Client: The target is the C subunit of the ATP-dependent exoDNAse nuclease SbcCD from Helicobacter felis: MSKNDDLTQIQRDPQEGDLSSLTSTQGGQGQALEAQNSLKSQVLELFQDSEVQEAMFQWLLNLFKSRDTTLLTQVEKAEQEARRQYEQAQAQIQEQQTTLARLERDLLALQKTERENQAELAKAH

The starting minibinder is: MSKSEEELAIRRQVIIAMMKILIKDFKAIKKDAEENGPGSEEAIKKLDAEIEISKFMIEVLEAL

Predicted starting complex, target first:
């Protein structure tokens, strides 16, 4: 119960009032943003590893199991929705590729027709 | 596309959804703590930190 109070002593911030009055200089905001972006890049690199993602998922799943079984239903729904969206995106990509292939054939046919028209005009001259 | 690439993309979206559910729970606990009066200031600060960390992780996962 009181162990959390010990942790708060470490995080005591006597400058909270000063920070709340901060209209930070652009340089100060730029340094904080740069530090957050550097941390974001490091965490991105870590999470490219599928074993790290799986460990995080298993940890979250265990946390949800211990809290409330209705949360597991929400996880199941989220998985079904993610799968549906992935399949829909893949279908859209295939449809776009088919359309691009048809448009390319139509363009080549029009270009051939234009070359033939130019050749016919040259004969008339 | 390989099945493992599909499963990784799905898993990442599930993790994001789970983090959003946690943020909702943290906000509800914070609201209850605020309604119980100012004696809960330490718990509110910890919940704010947990919410901000969770938001950061969602941004990371969405950038993948």
């Amino acid at each position: 119960m009181s162990k959390n109070d010990d942790l708060t002593q470490i995080q005591r911030d006597p400058q909270e009032g000063d920070l709340s009055s901060l209209t930070s200089t652009q340089g100060g905001q730029g340094q904080a943003l740069e530090a957050q972006n550097s941390l974001k890049s490091q965490v991105l690199e870590l999470f490219q590893d599928s074993e790290v993602q799986e460990a995080m998922f298993q940890w979250l799943l265990n946390l949800f199991k211990s809290r409330d079984t209705t949360l597991l239903t929400q996880v199941e729904k989220a998985e079904q929705e993610a799968r549906r969206q992935y399949e829909q995106a893949q279908a859209q990509i295939q449809e776009q590729q088919t359309t691009l292939a048809r448009l390319e054939r139509d363009l080549l046919a029009l270009q051939k027709t234009e070359r033939e028209n130019q050749a016919e005009l040259a004969k008339a001259h | 596309m390989s099945k493992s690439e599909e499963e990784l993309a799905i898993r990442r979206q599930v993790i994001i959804a789970m983090m959003k559910i946690l943020i909702k729970d943290f906000k509800a606990i914070k609201k209850d703590a605020e309604e119980n009066g100012p004696g809960s200031e330490e718990a509110i600060k910890k919940l704010d930190a947990e919410i901000e960390i969770s938001k950061f992780m969602i941004e990371v996962l969405e950038a993948l």

Consultant: Every structure and outcome here is a computed prediction, with no lab measurement behind it.

Client: The first trial is I15A. Binder Ile15 rests against target Gln53, Met56, Phe57 and Leu60. Would you expect this edit to destabilise the complex?

Consultant: No, stability likely stays about the same. Alanine only grazes the last three, but binder Arg12 gains a hydrogen bond to target Gln53, perhaps compensating. The starting sequence remains the working design.

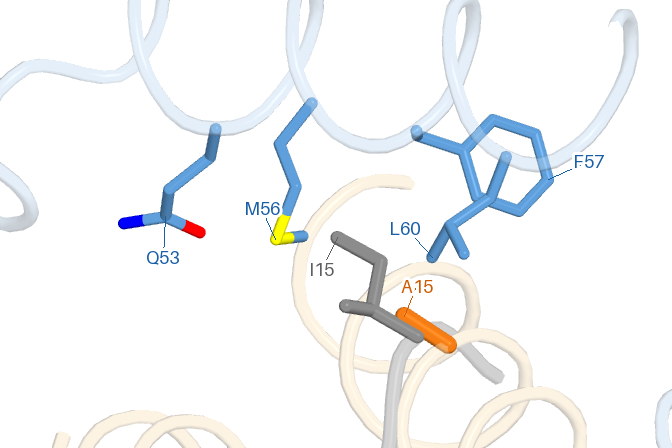
I15A beside target Gln53, Met56, Phe57 and Leu60, with the old side chain gray, the new one orange and target residues blue. Throughout, dashed lines are the polar contacts of just the one model drawn; the description keeps to bonds found in a majority of the models.

Client: Binder Met1 brushes target Tyr86 and Gln90, while Leu22 meets target Leu63 and Phe64. What is the expected effect of M1F with L22V?

Consultant: They are expected to diminish binding. No reliable pose emerges. Valine may be too short for that hydrophobic patch, though either edit could be responsible.

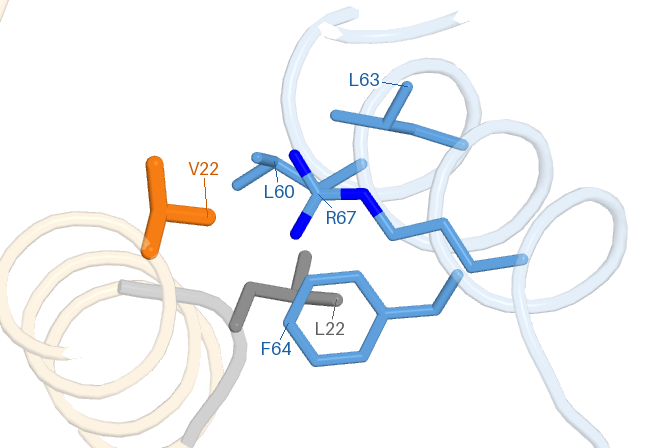
L22V near target Leu60, Leu63, Phe64 and Arg67.

Client: Binder Arg11 forms a salt bridge with target Glu54 and touches Phe57; Val60, on the second helix, contacts target Val43 and Leu44. Predict the consequence of R11Q with V60M for engagement.

Consultant: Probably stronger engagement, so both enter the working design. Glutamine hydrogen-bonds to target Gln53 and Glu54 while keeping Phe57, and methionine additionally reaches target Lys40 and Phe47. The gain could come from polar pairing, broader packing or both.

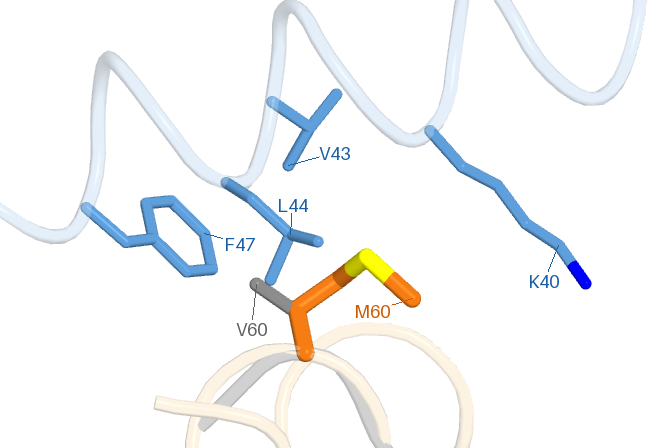
V60M with target Lys40, Val43, Leu44 and Phe47.

Client: Binder Arg12 now skims target Gln53, and Ile15 still covers target Gln53, Met56, Phe57 and Leu60. Is R12N with I15A harmful or helpful?

Consultant: Very harmful, by prediction. Asparagine hydrogen-bonds to target Gln53, but binder Leu8 and Gln11 lose their bonds to it, and alanine makes little contact. Since I15A was tolerated earlier, the cause may be R12N or the combination in this newer background.

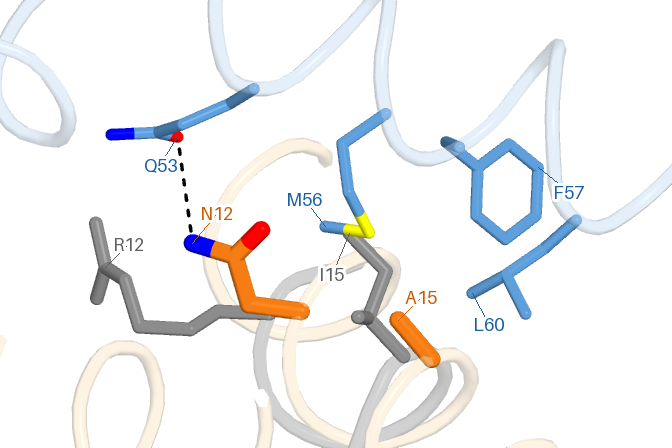
R12N and I15A with target Gln53, Met56, Phe57 and Leu60.

Client: Binder Ile21 lies against target Phe64 and Gln74; Ala49 has no lasting target contact. Would I21A with A49I destabilise the complex?

Consultant: Yes, it is likely destabilised severely. The new alanine scarcely reaches target Phe64, and the new isoleucine finds no steady partner. Lost packing is a plausible cause, though A49I could also disturb the binder itself.

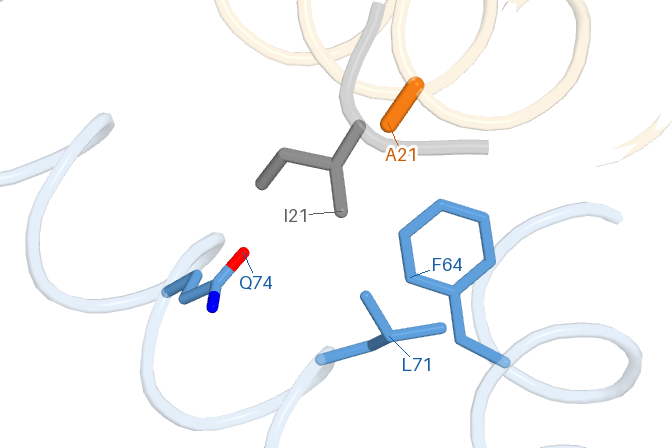
I21A near target Phe64, Leu71 and Gln74.

Client: Binder Glu7 forms a salt bridge with target Arg83. Briefly, how should E7V affect binding?

Consultant: It is expected to diminish binding greatly, leaving no dependable pose. Valine cannot pair with arginine, so this lone edit suggests the negative charge matters.

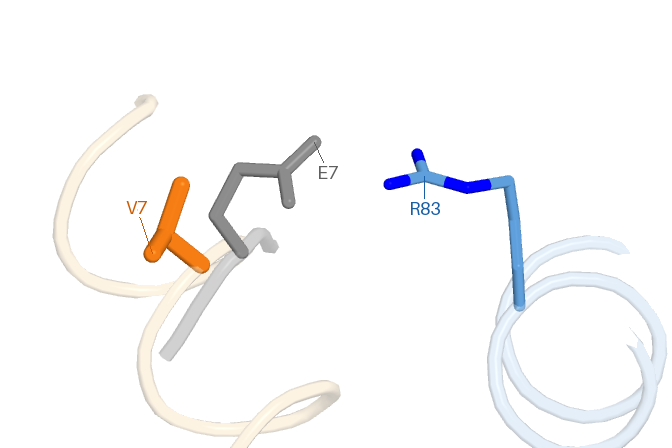
E7V beside target Arg83.

Client: Binder Glu6 leans on target Tyr86, and the terminal Leu64 on target Phe47 and Gln48. Predict engagement after E6N with L64A.

Consultant: Probably much weaker. Asparagine keeps target Tyr86 and adds a hydrogen bond to it, whereas alanine retains only Gln48. That points tentatively to lost hydrophobic contact with target Phe47.

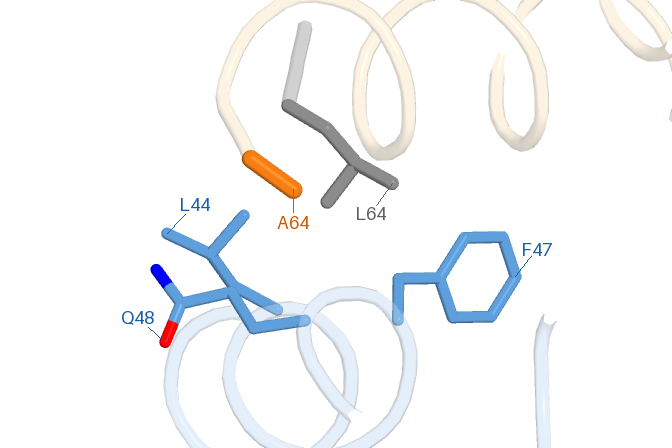
L64A with target Leu44, Phe47 and Gln48.

Client: Binder Ala17 just reaches target Ala78, and Phe56 sits against target Val43. Is A17K with F56R harmful or helpful?

Consultant: Very harmful, apparently, and the predicted placement is uncertain. Both put long, charged side chains beside nonpolar ones, so either might fit poorly.

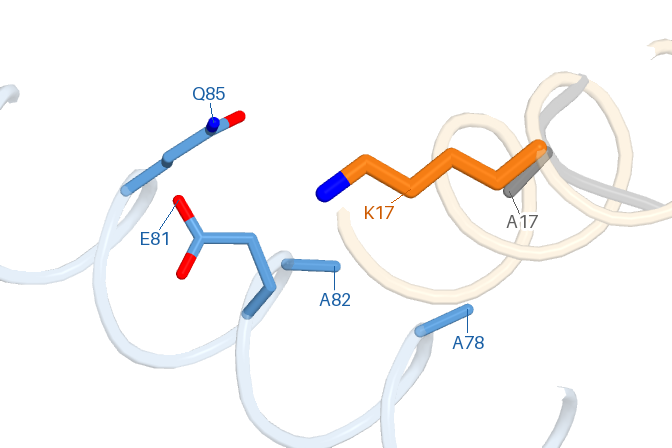
A17K, overlaid on the working design's pose, near target Ala78, Glu81, Ala82 and Gln85.

Client: Binder Val14 contacts target Glu79, and Asp25 forms a salt bridge with target Arg67. Would you expect V14N with D25N to destabilise the complex?

Consultant: Yes, likely by a lot. The new contacts cannot be assigned reliably. One edit removes a nonpolar side chain and the other a paired charge, and either loss could matter.

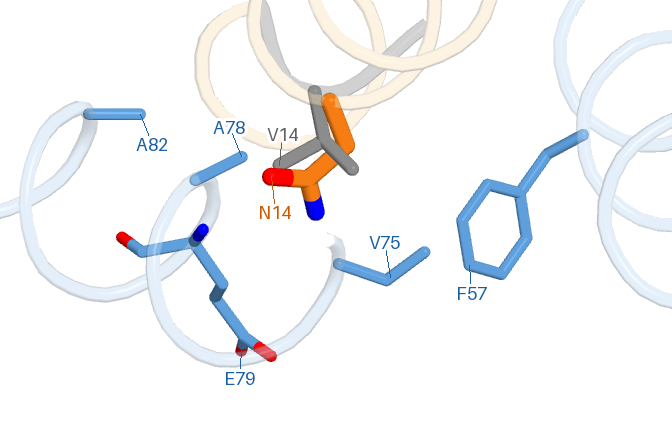
V14N, overlaid on the working design's pose, near target Phe57, Val75 and Glu79.

Client: Binder Glu6 touches target Tyr86, and Arg12 grazes target Gln53. What should E6V with R12Y do to binding?

Consultant: They are expected to diminish it sharply. With no trustworthy pose, the contacts do not explain why.

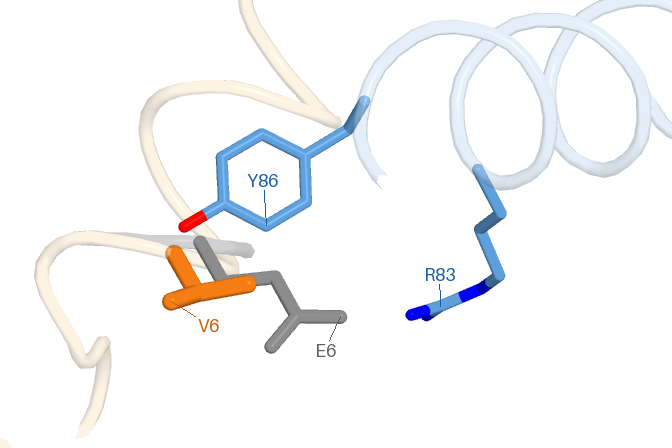
E6V beside target Arg83 and Tyr86.

Client: Binder Ala9 meets target Tyr86, and Ile10 meets target Ala82, Arg83 and Tyr86. Predict the consequence of A9I with I10M.

Consultant: Probably weaker engagement. Both still touch target Tyr86, but methionine gives up Ala82, and binder Glu7 loses its salt bridge to target Arg83. The reshaped side chains may disrupt that pairing.

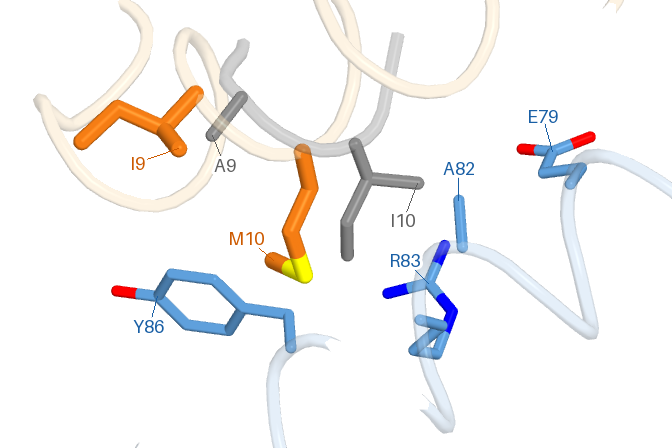
A9I and I10M with target Ala82, Arg83 and Tyr86.

Client: Binder Ile10 has those same partners, and Ile15 occupies the patch around target Met56 and Phe57. Is I10K with I15S harmful or helpful?

Consultant: Very harmful, the prediction suggests, with no settled pose. Lysine might repel target Arg83, while small, polar serine offers little to a largely hydrophobic patch.

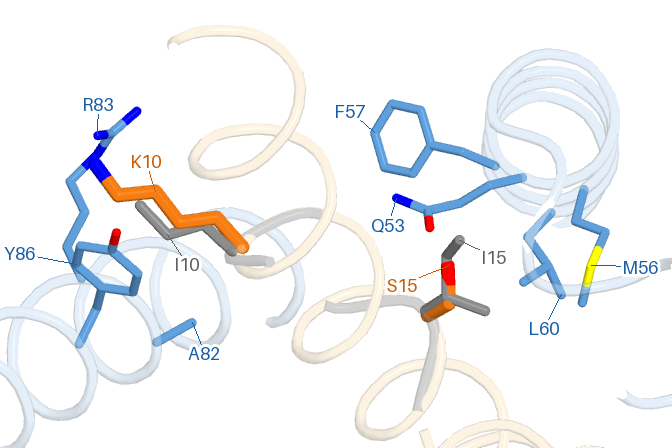
I10K and I15S, overlaid on the working design's pose, near target Met56, Phe57, Arg83 and Tyr86.

Client: Would I15F alone, replacing the isoleucine against target Gln53, Met56, Phe57 and Leu60, destabilise the complex?

Consultant: Yes, it is likely destabilised greatly, and the binder cannot be placed with confidence. Alanine was tolerated in the starting design, so the trouble may be too little room for a ring.

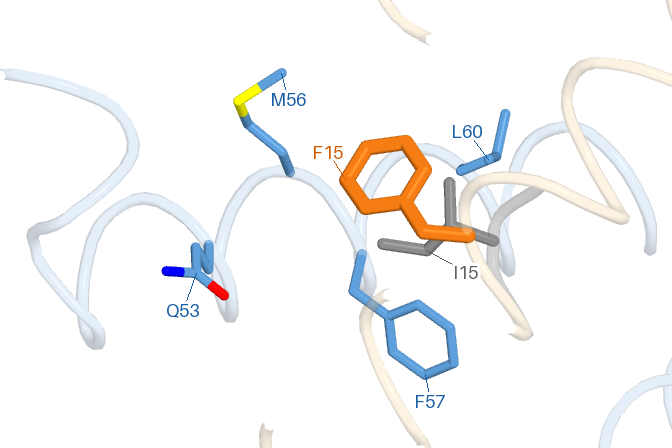
I15F among target Gln53, Met56, Phe57 and Leu60.

Client: Binder Met19 rests on target Leu60. In short, what is the expected effect of M19Y?

Consultant: It is expected to enhance binding and joins the working design. Tyrosine spans target Met56 and Leu60, while binder Met18, Met57 and Leu64 regain contact with target Leu61, Met56 and Leu44, respectively. The broad ring may help seat both helices.

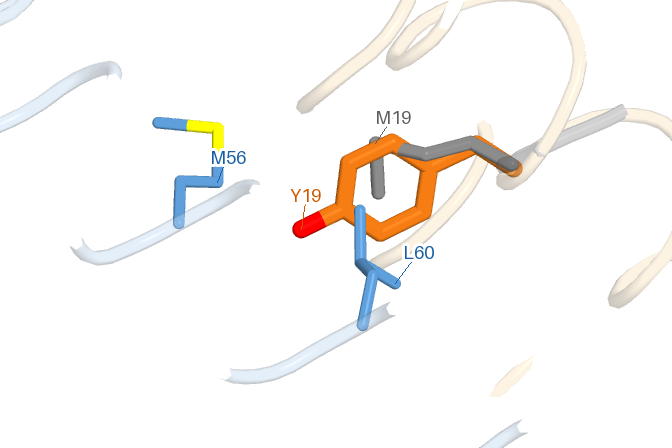
M19Y beside target Met56 and Leu60.

Client: Binder Ile10 contacts target Ala82, Arg83 and Tyr86; Ile21 contacts target Phe64 and Gln74. Predict engagement with I10Q and I21F.

Consultant: Probably far weaker, without a credible pose. Glutamine may sacrifice nonpolar packing, or phenylalanine may crowd its neighbours; this trial cannot separate them.

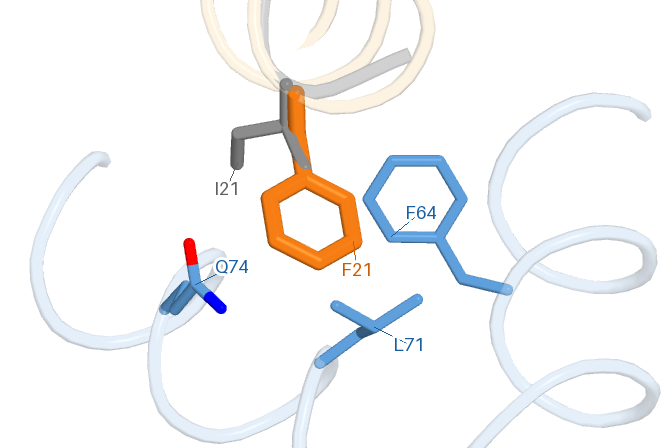
I21F, overlaid on the working design's pose, near target Phe64, Leu71 and Gln74.

Client: Binder Phe26 has no consistent target contact, and Ile29 only brushes target Arg67. Is F26Y with I29E harmful or helpful?

Consultant: Helpful, by prediction, and both are carried forward. Tyrosine lies against target Arg67, and glutamate forms a salt bridge with it. A ring and an acid both suit arginine's flat, positive end, though neither edit can be credited alone.

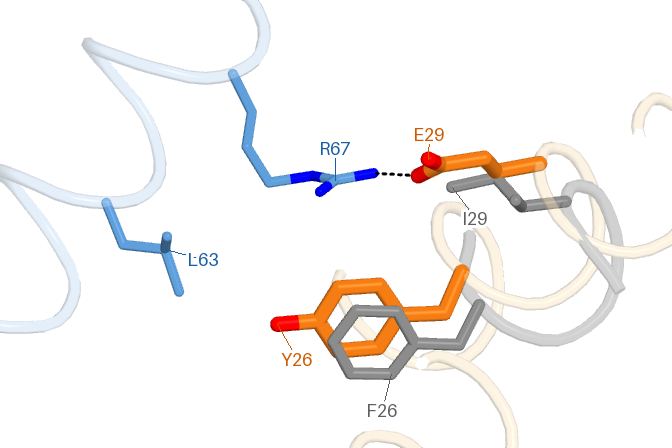
F26Y and I29E with target Leu63 and Arg67.

Client: Binder Met57 touches target Phe47 and Met56. Would M57V destabilise the complex?

Consultant: No, stability likely changes little. Valine keeps target Phe47 and loses Met56, suggesting that second contact is dispensable. The working design retains methionine.

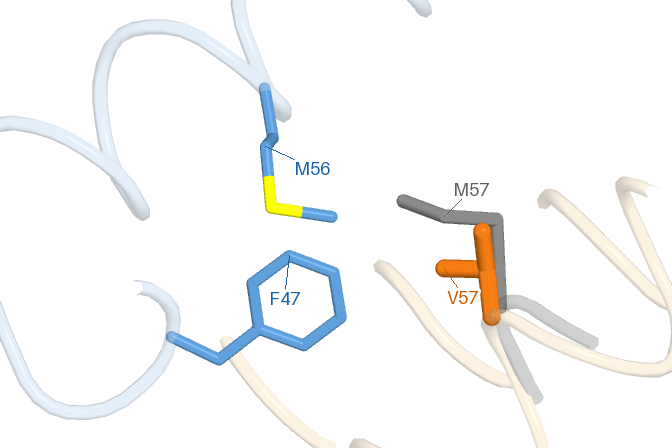
M57V beside target Phe47 and Met56.

Client: Binder Met18 nestles among target Phe57, Leu60, Leu61, Phe64 and Val75; Leu22 meets target Leu63 and Phe64. What is the expected effect of M18I with L22Y?

Consultant: They are expected to diminish binding greatly. The binder shifts: isoleucine touches target Phe64, Gln74 and Val75, while tyrosine meets target Phe64 and Leu71 and hydrogen-bonds to Arg67. Hydrogen bonds to target Gln53 disappear. Shorter reach at one position or extra bulk at the other may displace the helix.

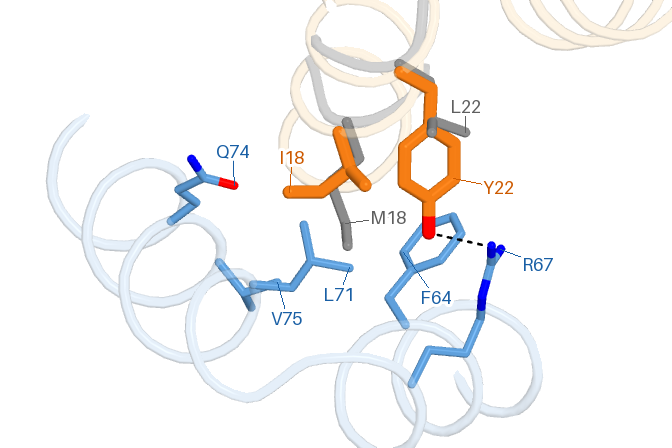
M18I and L22Y, with the old binder overlaid on the new pose, near target Phe64, Arg67, Leu71, Gln74 and Val75.

Client: Which design ranks best overall?

Consultant: The one carrying R11Q, M19Y, F26Y, I29E and V60M, which has a confidently modelled interface and is predicted to be far better than the start: MSKSEEELAIQRQVIIAMYKILIKDYKAEKKDAEENGPGSEEAIKKLDAEIEISKFMIEMLEAL

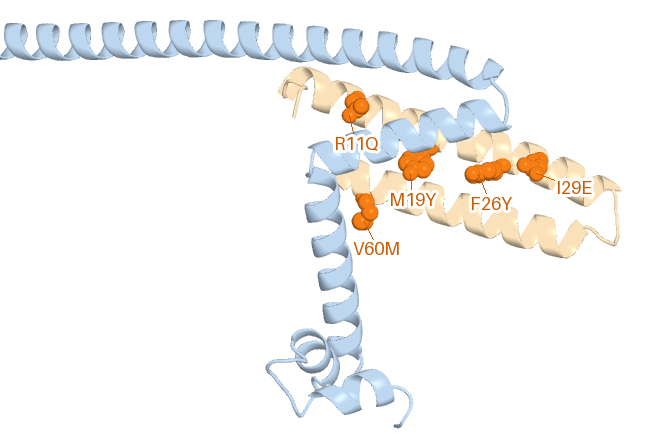
The whole final complex, with the target pale blue, the binder pale orange and side chains that differ from the start as orange spheres.

Client: What does this target want from a binder?

Consultant: The predictions favor a closely fitted hydrophobic face. On the binder's first helix, Ile15, Met18, Tyr19, Ile21 and Leu22 cover the surface around target Phe57, Leu60 and Phe64, with Ile10 against target Arg83 and Tyr86. Binder Phe56, Met60 and Leu64 supply large nonpolar side chains for the patch at target Val43, Leu44 and Phe47.

Around that face, they favor matched polar partners: binder Glu7 for target Arg83, binder Gln11 for target Gln53 and Glu54, and binder Asp25, Tyr26 and Glu29 for target Arg67.

Single edits support keeping the acid at binder position 7, choosing tyrosine at 19 and avoiding phenylalanine at 15, while valine is tolerated at 57. Paired edits argue, less certainly, against polar or charged replacements at 10, 14, 17 and 56, smaller side chains at 21, 22 and 64, isoleucine at 18, and aromatic rings at 21 and 22.